A loop proline and its neighbouring isoleucine form a nonpolar knob on the target, large ribosomal subunit protein bL25. The starting design, a 73-residue minibinder, meets this knob with both helix and strand residues.

Target: MAVKLNATKREDLTKSATKQIRLSGRVPAVVYGKAKDPKNVSVDSVDLVKTVRDEGRNAIISLQVENSSVDVMLHDYQIDPIKDELLHADFYVVNMSEEMDVNVAVRLDGETKGEKEGGVLQQPFYEILVRAKPNNIPEEIVIDVSDLDVGDSVSVADIKVDGNYEILEDPDTSVASVTPPTTEEDLDTDDVDENAEPELVGAENDSADEESENK

Starting binder: SRLRRFLRELRRTGRYYYRIYRFRDYRGRLMYYINLRPKYDRYDDDYYLMYHLLYDARRDDFPRIYMRFYRYR

The two are predicted to dock like this:
Amino acid sequence: MAVKLNATKREDLTKSATKQIRLSGRVPAVVYGKAKDPKNVSVDSVDLVKTVRDEGRNAIISLQVENSSVDVMLHDYQIDPIKDELLHADFYVVNMSEEMDVNVAVRLDGETKGEKEGGVLQQPFYEILVRAKPNNIPEEIVIDVSDLDVGDSVSVADIKVDGNYEILEDPDTSVASVTPPTTEEDLDTDDVDENAEPELVGAENDSADEESENK
Amino acid sequence: SRLRRFLRELRRTGRYYYRIYRFRDYRGRLMYYINLRPKYDRYDDDYYLMYHLLYDARRDDFPRIYMRFYRYR
Repeated sequence: MAVKLNATKREDLTKSATKQIRLSGRVPAVVYGKAKDPKNVSVDSVDLVKTVRDEGRNAIISLQVENSSVDVMLHDYQIDPIKDELLHADFYVVNMSEEMDVNVAVRLDGETKGEKEGGVLQQPFYEILVRAKPNNIPEEIVIDVSDLDVGDSVSVADIKVDGNYEILEDPDTSVASVTPPTTEEDLDTDDVDENAEPELVGAENDSADEESENK
Repeated sequence: SRLRRFLRELRRTGRYYYRIYRFRDYRGRLMYYINLRPKYDRYDDDYYLMYHLLYDARRDDFPRIYMRFYRYR
């Protein structure tokens, strides 16, 4: 059952008009994948966020535009975390008979052995790219981490696929790991306010892709 | 770097609790993983929001930024 989301057509696509849309609490968006020309719309930001929260990242949405509707999926979105603001959304028209490539949420389940010993569970990837027909897209991929000791990790290759979908990520990619207890002071400090300069020195390190020549 | 500028602006807002750590991926690329939790929830019924960012040090960019809701227990 598709969840309804109201959308308004956009006529003025200038930067000024687009900024006004965001100031009014809406997200500029594009709907594509069925017609030659994409449709420019806007949706209420809170409604979109609540839809994703309640129905899932890849829920099928009945997008209501004037007197008609189209079934879409939230394909992509852009966030400005500094402003805590959705900047743009891409909706893709759903064709139930065609495979599509979508990101599926990853949830870690269980309490690791390593955490009981003071290790830190880390999760660098919260979504995994999957290929499937819309009806076969899992709502989420659950990974049991209860057996991870300090120094252990779960890679994409370790994920059990129990459905008609294909994981498109590199099998060696680490999805979660338990790192050793650290001298960093962030062990169970209720890290809600770790300032500035953890061990981060920034990426002003020279690009490694500029292979310095010998000598 | 964009990471250093991002963190400076993030701290200026005072809006988030955050944690950063670095790791190397399977190809040896230096990556940073950043978790942001708003100090004040706008969707605070049964859920809290987090942003999860991945930063690629070699490219000096953020290839992934996730919005994720978690249920209070």

All structures and binding effects here come from computation rather than measurement. Mutated residues always belong to the binder, and each mutant is compared with the parent sequence, the best design so far, which only an improvement replaces.

## Mutant 1

Y18K replaces strand 1's Tyr18, which grazes target Glu194. Could you check whether it gives the target a stronger predicted partner?

Result: Yes, a stronger one, and Y18K is carried forward. Lys18 only brushes target Asp206. Its charge may suit this acidic stretch, but the contacts explain little.

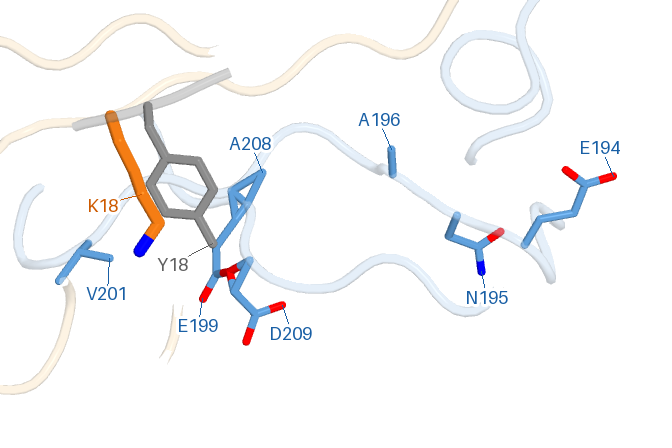
Y18K near target Glu194 and Glu199, with the old side chain gray, the new one orange and target residues blue. In every panel, a dashed line is a polar contact in that particular model; the discussion ignores those that don't recur across predictions.

## Mutant 2

Helical Thr13 grazes target Ile82, strand 1's Tyr17 has no steady partner, and strand 2's Tyr33 lies against target Gln122, Gln123, Pro124 and Tyr126. Is T13R/Y17R/Y33E predicted to bind worse than the parent sequence?

Result: No, it is equivalent. Arg13 rests on target Ile82, while Glu33 loses some packing but keeps hydrogen bonds to target Gln123 and Tyr126. Gains and losses may cancel.

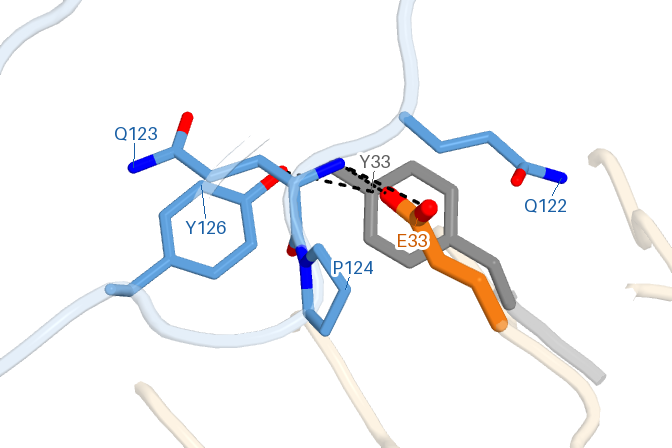
Y33E beside target Gln122, Gln123, Pro124 and Tyr126.

## Mutant 3

In strand 1, Tyr16 packs against target Pro81 and bonds to its backbone, while Lys18 brushes target Asp206. Strand 3's Tyr47 meets target Arg53. Which way does Y16H/K18Y/Y47W move predicted binding?

Result: Upward, and all three are kept, undoing Y18K. His16 retains the hydrogen bond and leans on target Ile82, Trp47 covers target Arg53, and Tyr18 has no steady contact. A better loop fit or the broader ring may help, but neither is isolated.

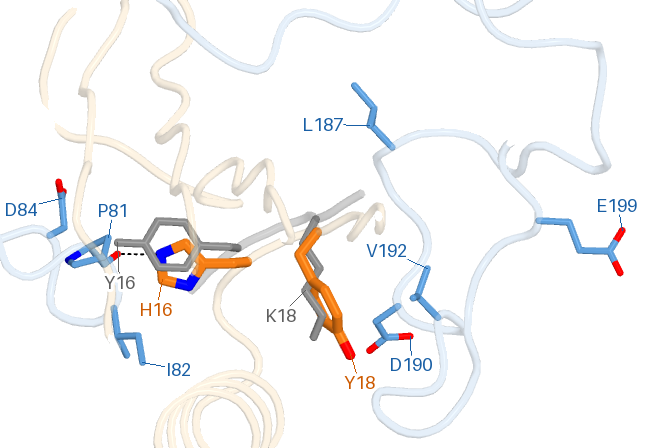
K18Y and Y16H with target Pro81, Ile82, Asp84 and Leu187.

## Mutant 4

Helical Leu7 lacks a partner, loop Tyr26 hydrogen-bonds to target Asp170, and strand 4's Met67 touches target Val49, Tyr77 and Ile79. True or false: L7Y/Y26R/M67R is predicted to bind less tightly.

Result: True. Tyr7 reaches target Pro198, Arg26 bonds to target Ser153 and Asp172, and Arg67 pairs with target Asp84. These gains may not repay the lost packing of Tyr26 or backbone hydrogen bond of Met67.

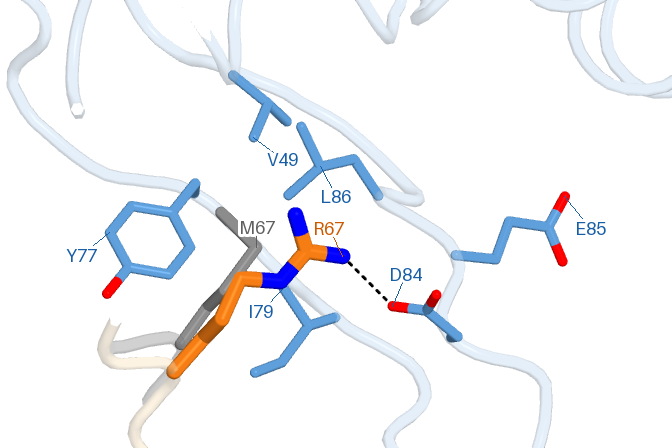
M67R among target Val49, Tyr77, Ile79 and Asp84.

## Mutant 5

L7Y alters the unengaged helical Leu7, and L54F alters strand 3's Leu54, which rests on target Phe125. Could you help decide whether this version is a better predicted binder?

Result: Yes, it is better, and both are kept. Tyr7 packs against target Leu187 and Glu199, and Phe54 against target Pro124 and Tyr126. Binder Arg64 gains a hydrogen bond to the target's Pro124 backbone. The rings plausibly bury more surface, though their shares are unknown.

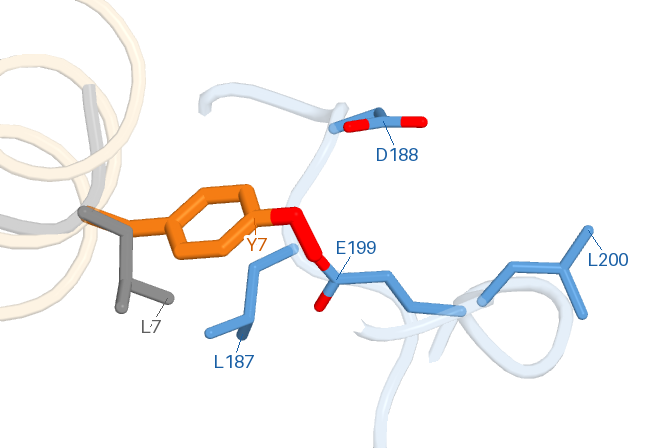
L7Y near target Leu187 and Glu199, with the old binder laid onto the new pose.

## Mutant 6

Strand 2's Arg37 makes no lasting target contact. Does R37K give the target a stronger predicted partner?

Result: No, an equivalent one. Lys37 keeps the charge and is equally unengaged.

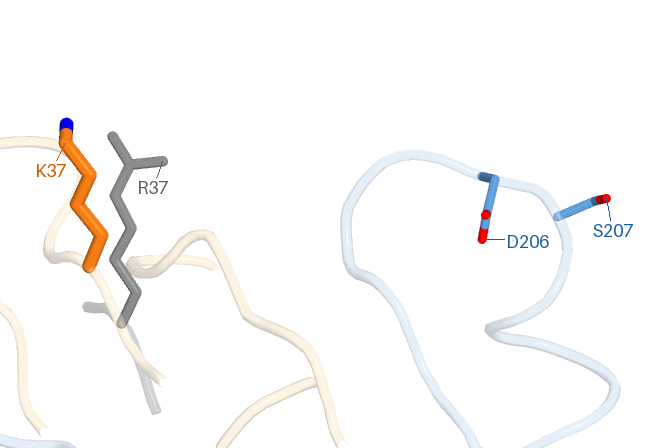
R37K near target Asp206 and Ser207.

## Mutant 7

Arg19 (strand 1) grazes target Glu184, Tyr33 now only brushes target Tyr126, and Trp47 covers target Arg53. Is R19E/Y33D/W47Y expected to bind worse?

Result: No, it is equivalent. Glu19 has no partner, Asp33 skims target Gln122, and Tyr47 still meets target Arg53, suggesting that either ring serves there.

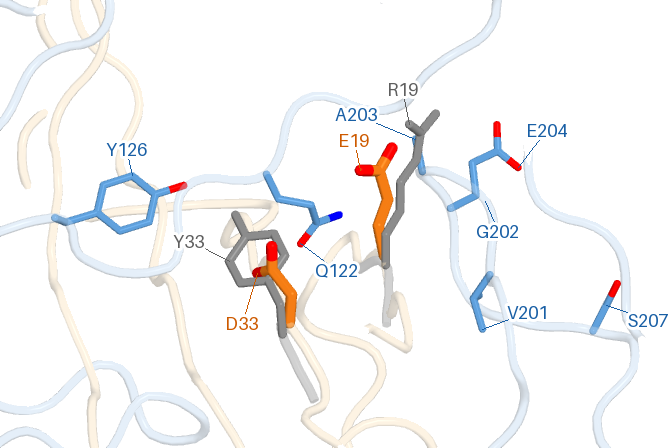
R19E and Y33D with target Gln122, Tyr126 and Glu204.

## Mutant 8

Neither helical Arg4 nor strand 3's Tyr48 holds the target. In which direction, if any, does R4E/Y48R move predicted binding?

Result: In neither. Both new side chains stay unengaged, and fresh contacts by binder Tyr17 and Tyr18 bring no evident benefit.

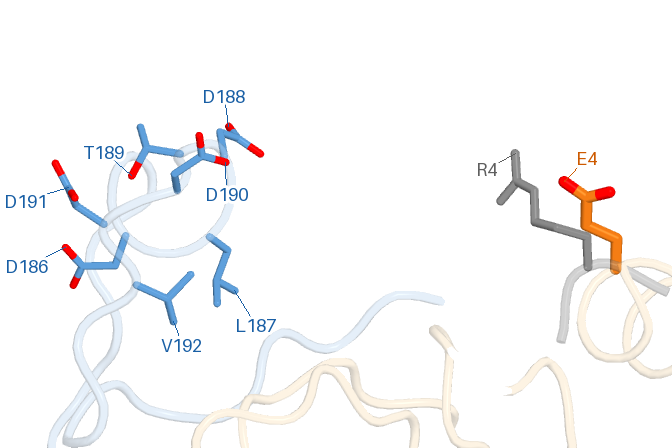
R4E near target Asp186, Leu187 and Asp188.

## Mutant 9

Strand 3's Met50 lacks a partner, while Met67 touches target Ile79 and bonds through its backbone to target Tyr77. True or false: M50R/M67R is modelled to bind less tightly.

Result: False; binding is roughly equal. Arg50 and Arg67 form salt bridges with target Asp209 and Asp84 respectively, perhaps offsetting Met67's lost contacts. This casts suspicion on Y26R in mutant 4, without proving it responsible.

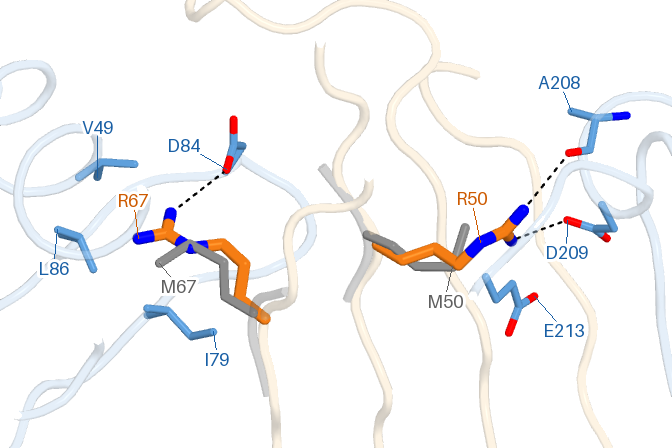
M67R and M50R with target Val49, Asp84, Leu86 and Asp209.

## Mutant 10

M50S puts a small polar residue in place of the unengaged Met50. Is this version a better predicted binder?

Result: No, they are on par. Ser50 also finds no partner, so size seems unimportant here.

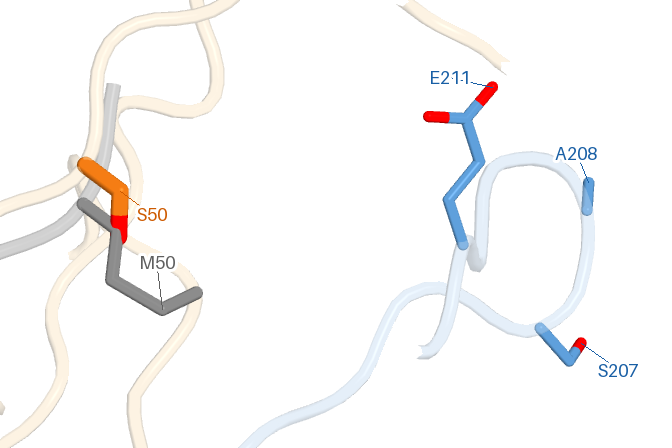
M50S near target Ser207, Ala208 and Glu211.

## Mutant 11

Helical Phe6 covers target Pro81 and Ile82. Could you check whether F6M makes a stronger predicted partner?

Result: No, an equivalent one. Met6 holds only target Ile82, but binder Ile65 reaches target Pro81, possibly compensating.

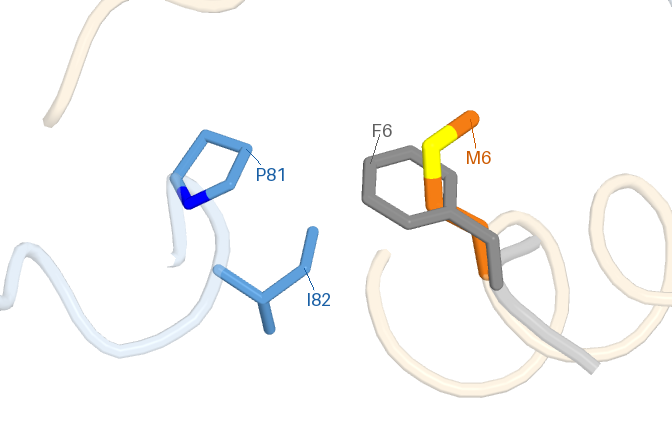
F6M beside target Pro81 and Ile82.

## Mutant 12

Helical Leu10 skims target Ile82, and His16 hydrogen-bonds to target Pro81 and Asp84. Is L10W/H16Y predicted to bind worse?

Result: No, it is equivalent. Both new residues bond to the target's Pro81 backbone, and Tyr16 also to that of Asp84. Binder Leu36 and Tyr51 lose hold of the proline, which may cancel any gain.

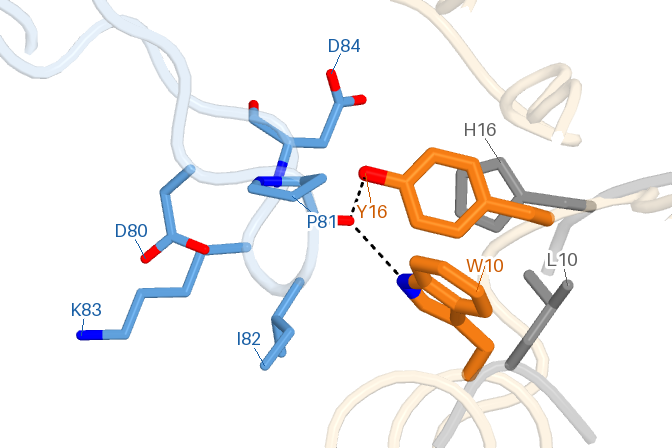
H16Y and L10W around target Pro81, Ile82 and Asp84.

## Mutant 13

Strand 2's Pro38 sits against target Asp84, while terminal Arg73 has no steady contact. Which way does P38T/R73N shift predicted binding?

Result: There is no shift. Thr38 only grazes target Asp84 and Asn73 stays free, so Pro38's packing appears dispensable.

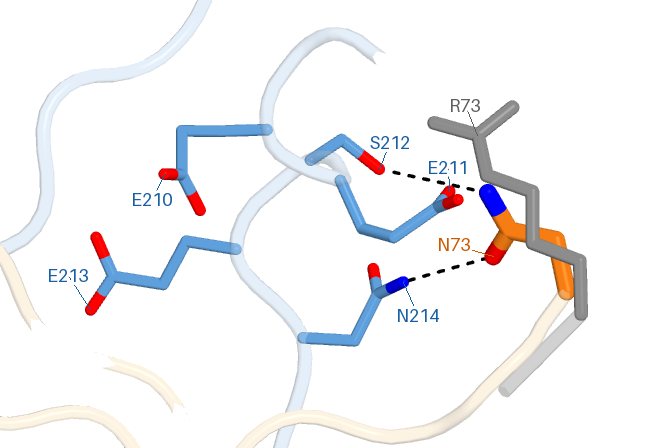
R73N near target Glu210, Glu211 and Glu213.

## Mutant 14

Strand 2's Leu36 touches target Pro81, and Met50 is unengaged. True or false: L36A/M50K is expected to bind less tightly.

Result: False; binding is about equal. Neither new residue holds the target, but other binder residues probably cover the proline adequately.

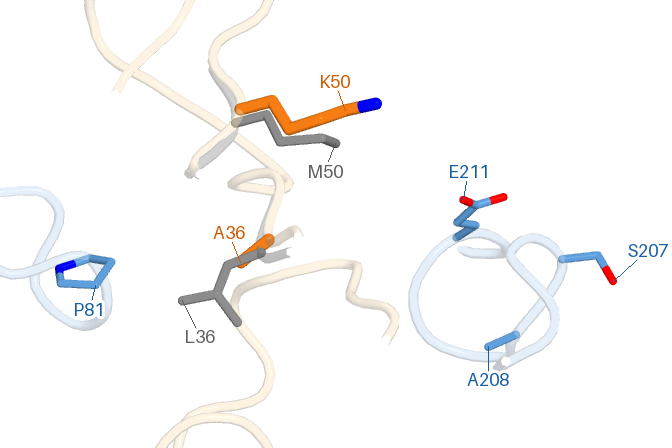
M50K and L36A with target Pro81, Ser207 and Glu211.

## Mutant 15

Strand 1's Arg22 forms a salt bridge with target Glu185, and strand 4's Phe69 spans target Val49 and Arg53. Would you judge R22I/F69L a better predicted binder?

Result: No, they are on par. Ile22 loses the bridge and Leu69 keeps only target Arg53. A new bridge from binder Asp44 to target Lys50 may compensate.

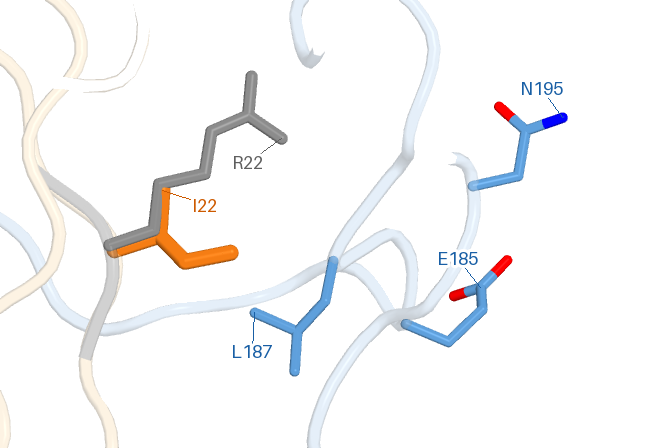
R22I near target Glu185, Leu187 and Asn195.

## Mutant 16

Arg19 grazes target Glu184, while strand 4's Arg64 bonds to the target's Pro124 backbone and lies along its Phe125. Does R19S/R64V give the target a stronger predicted partner?

Result: No, a weaker one. Ser19 skims target Leu200, and the short Val64 loses both contacts. Since position 19 tolerates change in mutant 7, losing Arg64 is the likelier cause.

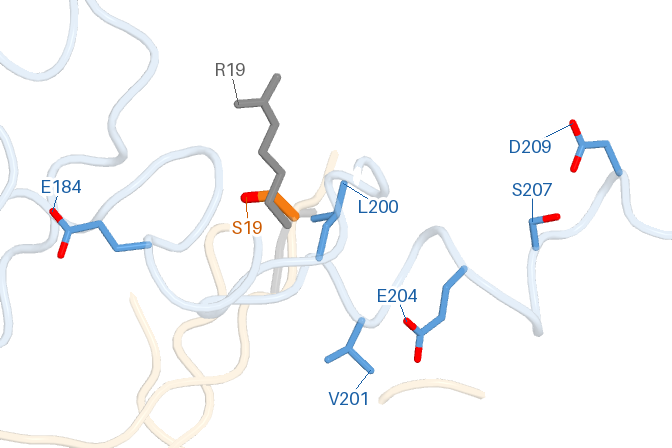
R19S near target Glu184 and Leu200.

## Mutant 17

Loop Arg27 pairs with target Asp170. In strand 3, Tyr51 covers target Ile79 and Pro81 and hydrogen-bonds to target Asp84, while Phe54 meets target Pro124 and Tyr126. Is R27V/Y51M/F54L predicted to bind worse?

Result: Yes, it is worse. Val27 loses the salt bridge, Met51 keeps only the nonpolar partners, and Leu54 merely brushes target Pro124. Binder Arg64 also loses its hydrogen bond. Any of these losses could contribute.

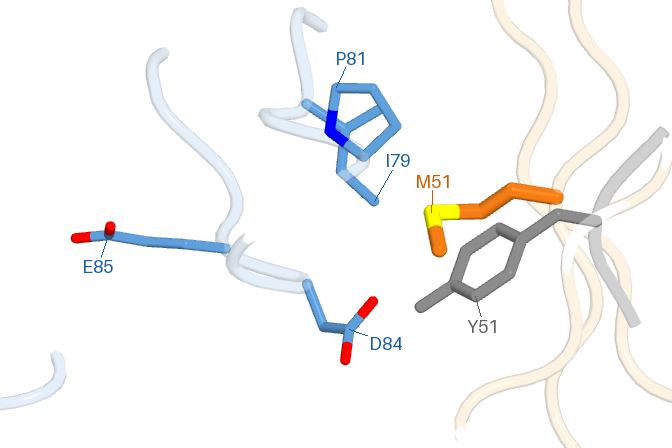
Y51M beside target Ile79, Pro81 and Asp84.

## Mutant 18

Helical Arg11 lacks a partner, loop Asp44 grazes target Arg53, and strand 4's Arg68 bonds to the target's Val106 backbone. Which way does R11K/D44E/R68A move predicted binding?

Result: Neither way. None of the new residues holds the target, but binder Asp45 gains a salt bridge with target Arg53, perhaps balancing the loss.

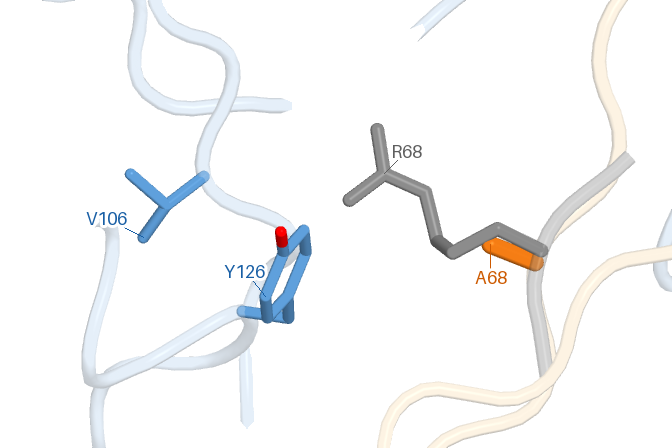
R68A near target Val106 and Tyr126.

## What the target wants

The best design is mutant 5, which carries L7Y, Y16H, Y47W and L54F and is predicted to bind far better than the start.

Final binder: SRLRRFYRELRRTGRHYYRIYRFRDYRGRLMYYINLRPKYDRYDDDWYLMYHLFYDARRDDFPRIYMRFYRYR

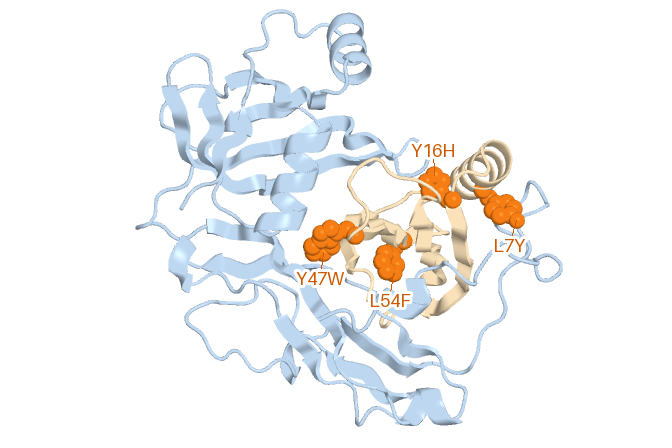
The final complex, with the target pale blue, the binder pale orange and side chains that differ from the start as orange spheres.

The pose shifts in every mutant and most mutations come in groups, so preferences at single positions are inferences. Around the target's Pro81 loop, the predictions favor rings that also hydrogen-bond, namely binder Tyr51 and histidine or tyrosine at 16, alongside a nonpolar residue at 6. At target Pro124 to Tyr126, they favor binder Phe54 and the long hydrogen-bond donor Arg64. They also favor aromatic binder residues at 7, against target Leu187, and at 47, against target Arg53, with binder Tyr26 and Arg27 facing the target's Asp170 loop.

The changes to avoid are those found in mutants with weaker predicted binding: shortening Arg64, removing the rings at binder positions 26, 51 or 54, or dropping the charge at 27. Changes at unengaged binder positions such as 4, 37, 48, 50 and 73 bring no predicted gain.